# Substitutions in a minibinder against L-dopachrome isomerase

The target is L-dopachrome isomerase from Dacrymycetaceae.

Target sequence: MPHVVLSTNVQFEDEKVLVQKLGQASAQILGKDITAFLVQYRYDPNLAFAGTFDPAWMLQVGSTRNPADREQYALGVINAEANERYTAEYWEFAQSLALPKDRGYITYFDPGWENWGARGATLAFRDPKRLKA

Starting binder: DPPPPDEDEEARRLRAERRRERRQAAVDRAYQKRVAEVAKRMDAKRKGNKGPLDFAPAAEAYDAFMKKRRALRRQD

Backbone model:
Amino acid sequence: MPHVVLSTNVQFEDEKVLVQKLGQASAQILGKDITAFLVQYRYDPNLAFAGTFDPAWMLQVGSTRNPADREQYALGVINAEANERYTAEYWEFAQSLALPKDRGYITYFDPGWENWGARGATLAFRDPKRLKA
Amino acid sequence: DPPPPDEDEEARRLRAERRRERRQAAVDRAYQKRVAEVAKRMDAKRKGNKGPLDFAPAAEAYDAFMKKRRALRRQD
């Protein structure tokens, strides 16, 4: 159940369309169904990079394994090898927003499914192996 | 002991692989050129006018790029 946040000092028209495009790109990049995504765009005119307020951006990608998804049950999506591919592909997407290639960061965070709450319980609580024990 | 692969077969395989790589590189270069052109116009518009940026042309280029890249990757 990914949470993707784009923060930037660049303001765009049609912000809802931007959020939809970010979600679509993220679903493709992370290999997860779009219905699992919580997506944000944050305009912050006070975002600075390298000590200046020239165009800059930050992408925060949070995701953890999901017991309801067979492909993700055994393997988390956030790992060093996969993150290399995600980074290359997210840079391609950022260029589609005319964001500068040399003034942005991406961070990846897997909090663990025991630290991810949804619909009144953690994802760990919904693990079939735990429920059978 | 199985015999080594046919050198003509290996040469054909290598040429096919290089052709796929050249097609991918061409698609990537076309995308980079298009978004660079759009980014220059967006930067000029931002400096000359106040207001939010219209990203629609760049987003269209990205969608076309992803469609072409996916199609090429499905060809083995």

All structures, and the effects of every substitution, are inferred from computational predictions rather than measured.

## A61→L

The predicted effect of A61→L on affinity is beneficial. The starting binder has no reliable placement on the target, whereas this design adopts one and becomes the reference. L61, in binder helix 2, makes no consistent target contact, so the gain may be indirect, perhaps through packing within the binder.

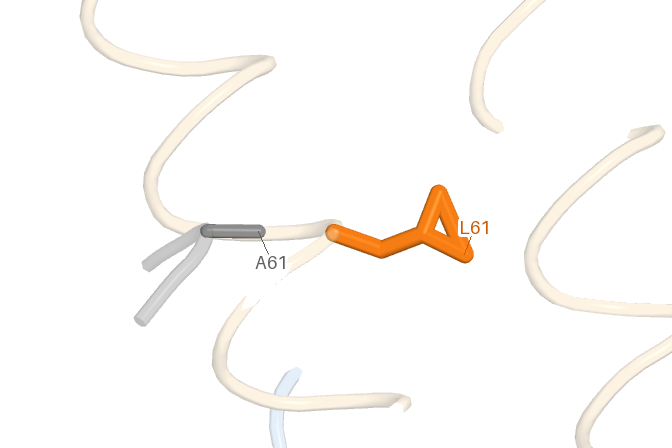
A61→L, with the old side chain gray and the new one orange; target residues, blue in other close-ups, are too distant to appear. Here and below, any dashes link polar atoms that lie close in one sampled model; the discussion ignores those that don't recur across predictions.

## Y31→M and R46→Y

Y31→M with R46→Y is predicted to reduce binding sharply, leaving no well-defined complex. In helix 1 of the reference, Y31 only grazes target Q95 and S96, while R46 hydrogen-bonds to the backbone of target N9 and F53. Tyrosine probably cannot reproduce arginine's bonds, although either substitution could be responsible.

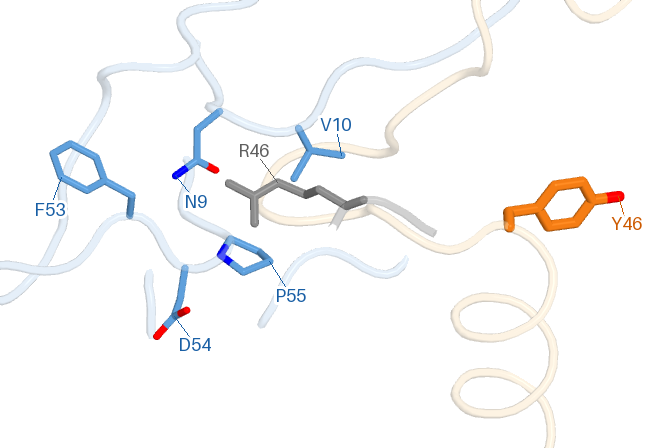
R46→Y, overlaid on the earlier pose, with target N9, V10, F53, D54 and P55.

## M42→W and R69→H

With M42→W and R69→H, the complex is expected to form far less readily. Binder M42 lies against target F12 and A98, and binder R69 forms a salt bridge with target E92. A bulky indole may crowd the first site, and a short, mostly neutral histidine may fail at the second.

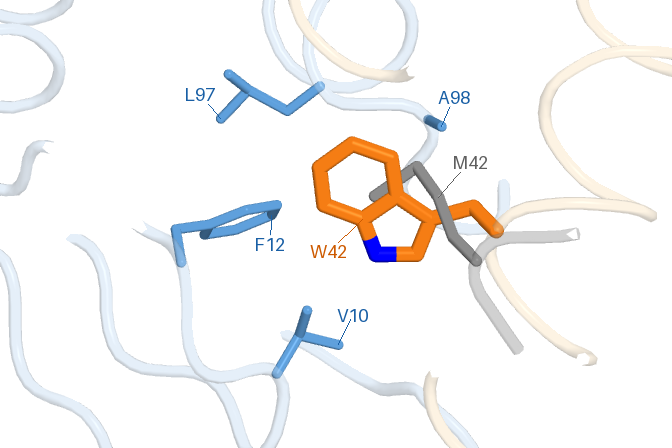
M42→W, overlaid on the earlier pose, with target V10, F12, L97 and A98.

## Y62→F

Y62→F gives a binder modelled as much looser than the reference, with uncertain placement. Y62, in helix 2, rests on target E92 and S96 and hydrogen-bonds to that glutamate. Phenylalanine lacks only the hydroxyl, which suggests that this bond helps hold the current arrangement.

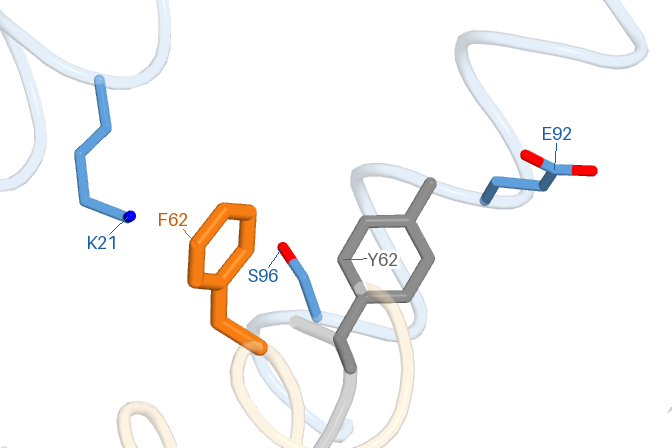
Y62→F, overlaid on the earlier pose, with target K21, E92 and S96.

## R46→N and A58→H

After R46→N and A58→H, the binder is predicted to bind far more loosely. Asparagine is probably too short to reach the target backbone as R46 does. In helix 2, histidine may not fit where A58 meets target L97 and A98. The two effects cannot be separated.

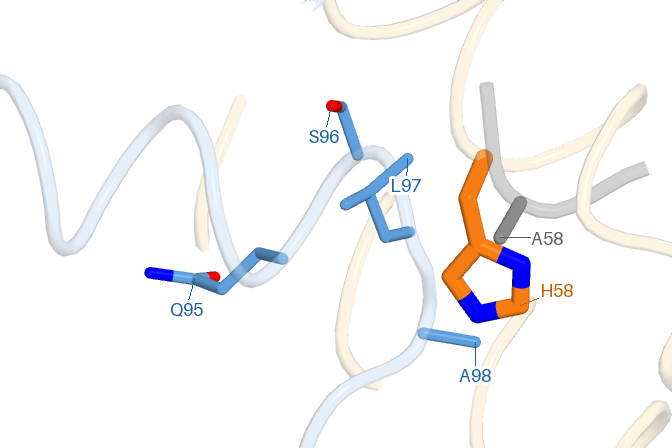
A58→H, with target Q95, S96, L97 and A98.

## F55→L

Relative to the reference, F55→L strongly disfavors the modelled complex. F55 extends from the binder's loop to target F12, V17, L18, K21 and L97. With leucine no dependable docking emerges, suggesting that this largely hydrophobic patch needs the size or flat surface of the ring.

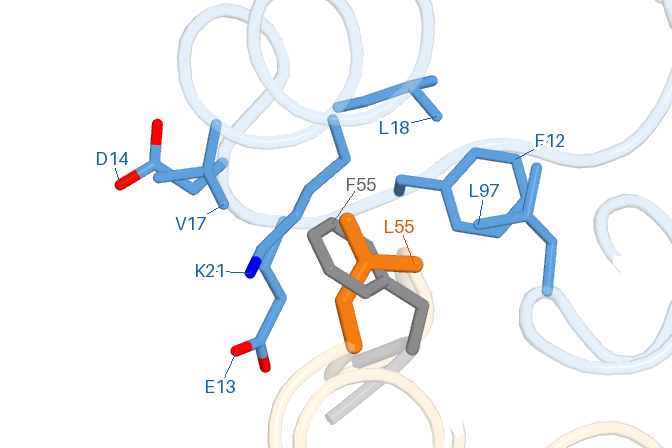
F55→L, with target residues including F12, V17, L18, K21 and L97.

## R46→S and A59→K

The computed effect of R46→S with A59→K is severely detrimental. Serine lacks the reach that lets R46 bond to the target backbone. Binder A59 shares a backbone hydrogen bond with target S96, a close approach that lysine might obstruct. Either could explain why the binder loses its defined position.

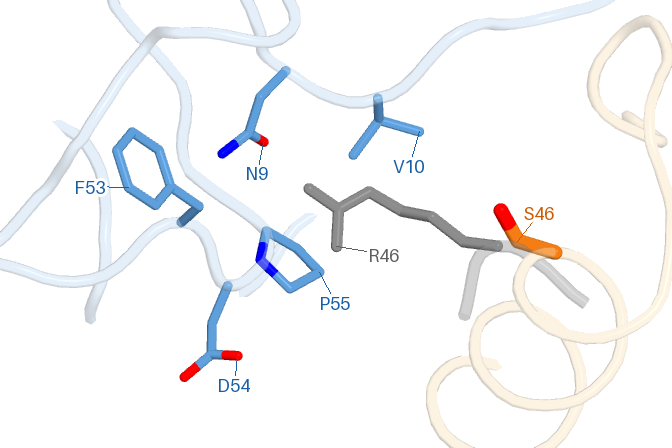
R46→S, overlaid on the earlier pose, with target N9, V10, F53, D54 and P55.

## P52→K and L53→I

P52→K with L53→I is predicted to enhance binding, and both loop substitutions join L61 in the reference. K52 retains proline's contacts with target Q11 and E13, I53 retains the backbone hydrogen bonds to them, and both now touch target F12. Releasing proline's constraint or adding a β-branched residue may suit this backbone pairing.

The binder also shifts. Its Y31 now bonds to the backbone of target E92, and its D28 approaches that residue's negative charge. Binder Q32, V35 and M42 lose contact with target K101, A98 and F12, respectively.

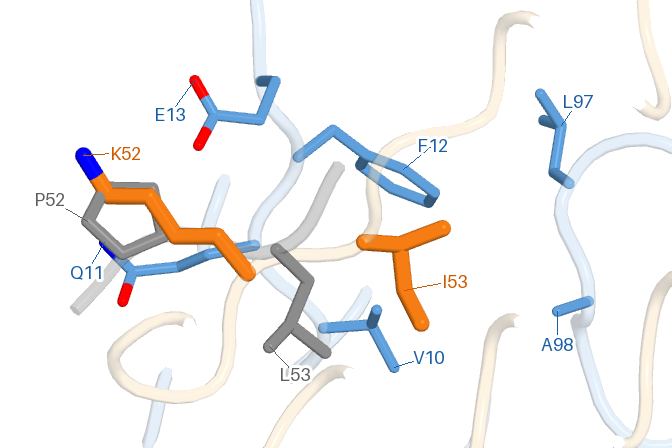
P52→K and L53→I, with target V10, Q11, F12, E13, L97 and A98.

## A39→E and A58→G

With A39→E and A58→G, the complex is expected to form much less readily, and its geometry becomes uncertain. Binder A39 sits against target A98, and binder A58 against target S96. Glutamate may bring charge into a tight nonpolar contact, while glycine removes a contacting methyl and may destabilize helix 2.

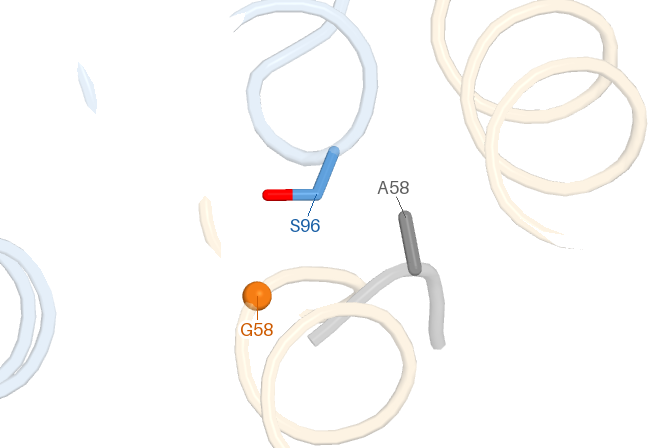
A58→G, overlaid on the earlier pose, with target S96.

## D28→W and N49→H

D28→W with N49→H yields a design computed to bind far more loosely than the reference. W28, in helix 1, replaces the like-charge approach to target E92 with packing, and binder I53 gains contact with target V10. However, H49 in the loop loses asparagine's hydrogen bond to target E13. That loss may outweigh the gains, though tryptophan could carry its own cost.

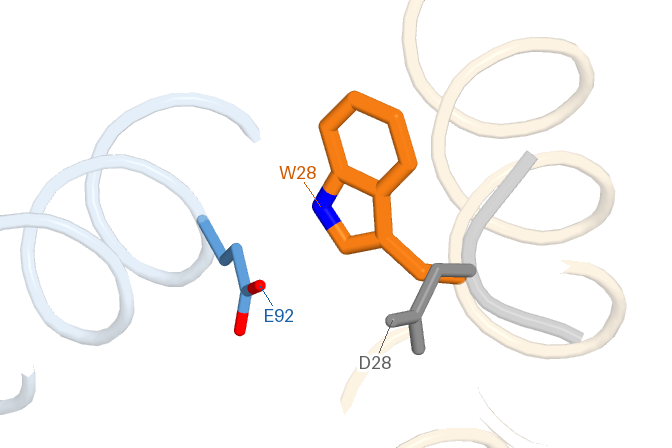
D28→W, with target E92.

## D43→L and Y62→F

After D43→L and Y62→F, the binder is predicted to bind tighter, and both are carried forward. In helix 1, L43 reaches target A98, whereas aspartate had no stable partner. Binder F62 keeps target A25, E92 and F93 and exchanges S96 for the nonpolar I29. Target E92 gains a hydrogen bond from binder Q32, but loses both the repulsion from binder D28 and the salt bridge with binder R69.

Y62→F alone fares badly in the earlier pose, where tyrosine bonds to target E92. That bond is absent after the shift, which may make the hydroxyl dispensable. Neither substitution can be credited separately.

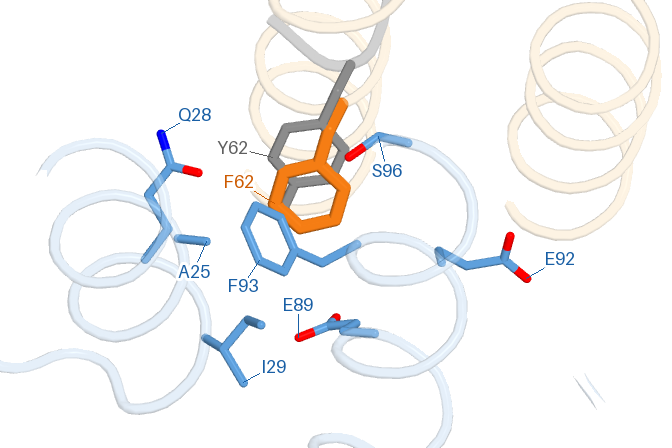
Y62→F, with target A25, Q28, I29, E89, E92, F93 and S96.

## Y31→L and K52→H

Relative to the reference, Y31→L with K52→H strongly disfavors the predicted complex. Binder Y31 leans on target E92 and bonds to its backbone, a bond that leucine's side chain cannot make. Histidine may also fit poorly where binder K52 lies along target Q11 and F12.

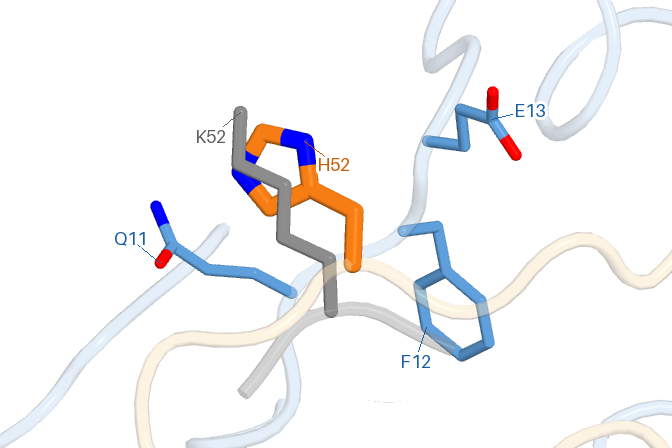
K52→H, with target Q11, F12 and E13.

## A58→I

The expected effect of A58→I on affinity is highly detrimental. Like alanine, I58 touches target S96. Binder K52 gains contact with target E13, but binder V35, M42 and N49 lose their interactions with target S96, L97 and E13, respectively. The larger, branched side chain plausibly wedges neighboring surfaces apart.

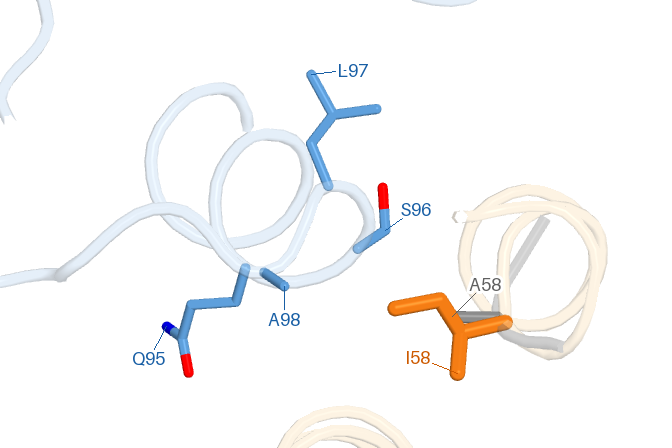
A58→I, with target Q95, S96, L97 and A98.

## I53→S and R69→M

I53→S with R69→M is predicted to reduce binding greatly, with no clear binding mode remaining. Serine could keep the loop's backbone bonds but offers little to replace isoleucine's packing against target V10, F12 and A98. Methionine cannot form the salt bridge that binder R69 now makes with target E89. Both losses may contribute.

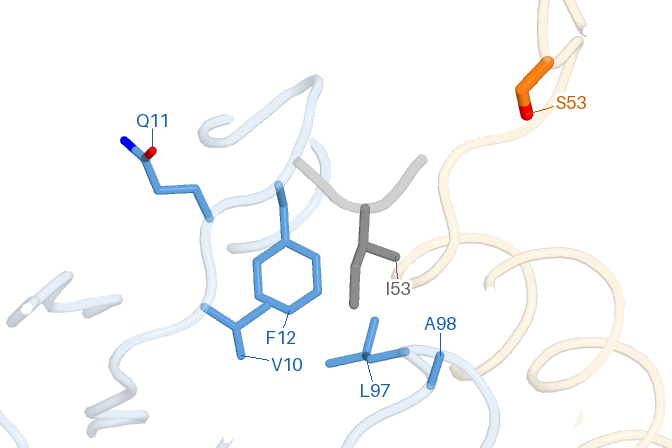
I53→S, overlaid on the earlier pose, with target V10, Q11, F12, L97 and A98.

## D54→R and M66→H

With D54→R and M66→H, the modelled complex forms far less readily. D54, in the loop, only brushes target E13, whereas M66, in helix 2, nestles against target Q28, I29 and E89. Replacing flexible methionine with a polar ring seems the likelier cause, but it is not tested alone.

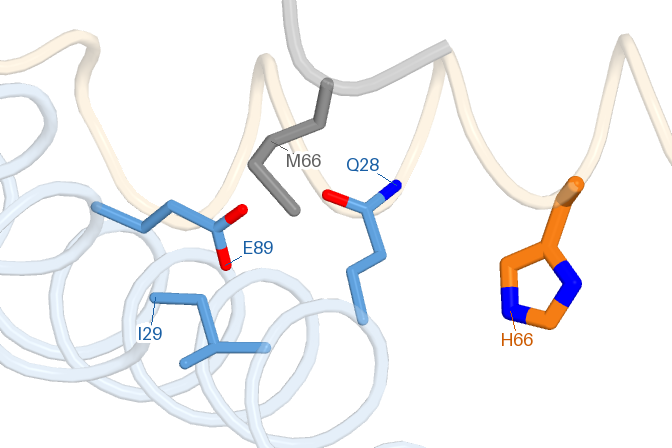
M66→H, overlaid on the earlier pose, with target Q28, I29 and E89.

## N49→K and D54→M

N49→K with D54→M gives a binder predicted to be much looser than the reference and without a settled position. Binder N49 hydrogen-bonds to target E13, which binder D54 scarcely reaches. Lysine complements the glutamate's charge but may miss asparagine's geometry. This fits the N49→H result, although both designs carry a second substitution.

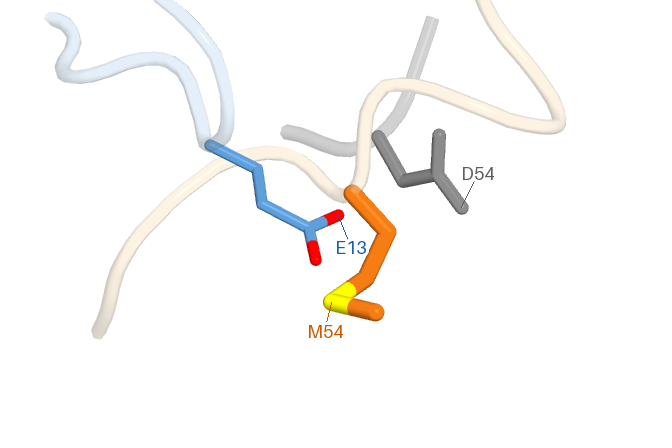
D54→M, with target E13.

## R46→Q

After R46→Q, the binder is expected to bind tighter, and the substitution is kept. By now R46 merely skims target V10 and P55, without the backbone bonds it has in the earlier pose, where designs carrying Y46, N46 or S46 fare badly. This may be why it is now replaceable. Q46 has no lasting target contact and binder I53 loses target A98, so the contacts do not explain the gain.

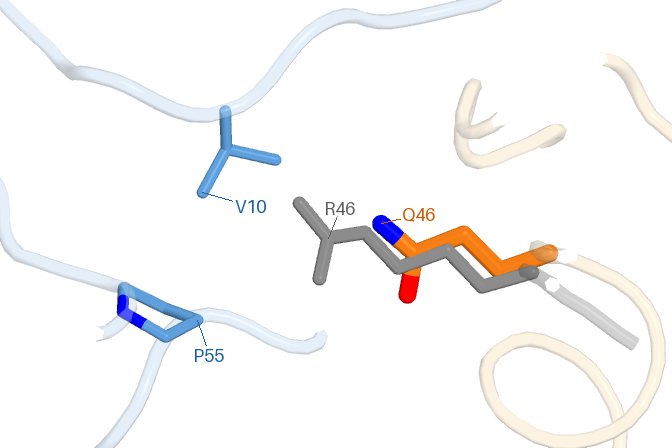
R46→Q, with target V10 and P55.

## The best design and what the predictions favor

The best design carries D43→L, R46→Q, P52→K, L53→I, A61→L and Y62→F, and is predicted to bind far better than the start, through a well-defined interface.

Final binder: DPPPPDEDEEARRLRAERRRERRQAAVDRAYQKRVAEVAKRMLAKQKGNKGKIDFAPAAELFDAFMKKRRALRRQD

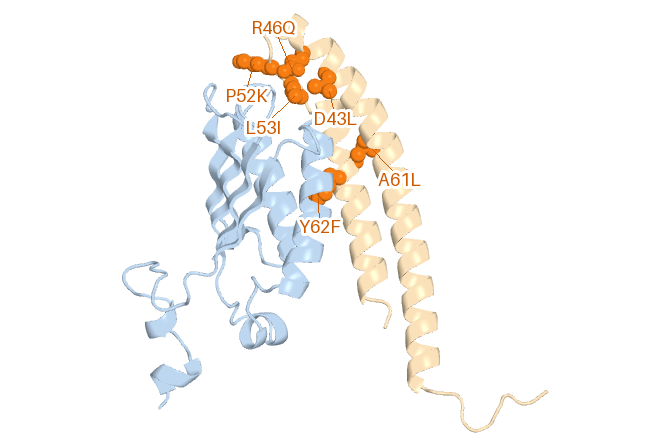
The final complex, with the target pale blue, the binder pale orange and side chains that differ from the start as orange spheres.

The predictions favor a binder loop that pairs its backbone with target Q11 and E13, sets a hydrophobic I53 against target V10 and F12, and places an aromatic F55 among target F12, V17, L18 and L97. Helix 2 does best with a small alanine at 58, nonpolar F62 and M66 near target I29, and complementary charges: binder D63 pairs with target K21, and binder R69 and R73 with target E89. Helix 1 offers hydrogen bonds from Y31 and Q32 to target E92, and nonpolar V35, A39, M42 and L43 along target Q95 to A98. Many of these preferences rest only on modelled contacts or paired substitutions.

The clearest changes to avoid are shrinking binder F55 and enlarging binder A58. More tentatively, the predictions favor keeping side chains that make hydrogen bonds or salt bridges in the current pose, such as binder Y31, N49 and R69. As binder positions 46 and 62 suggest, such residues may become replaceable once the pose changes.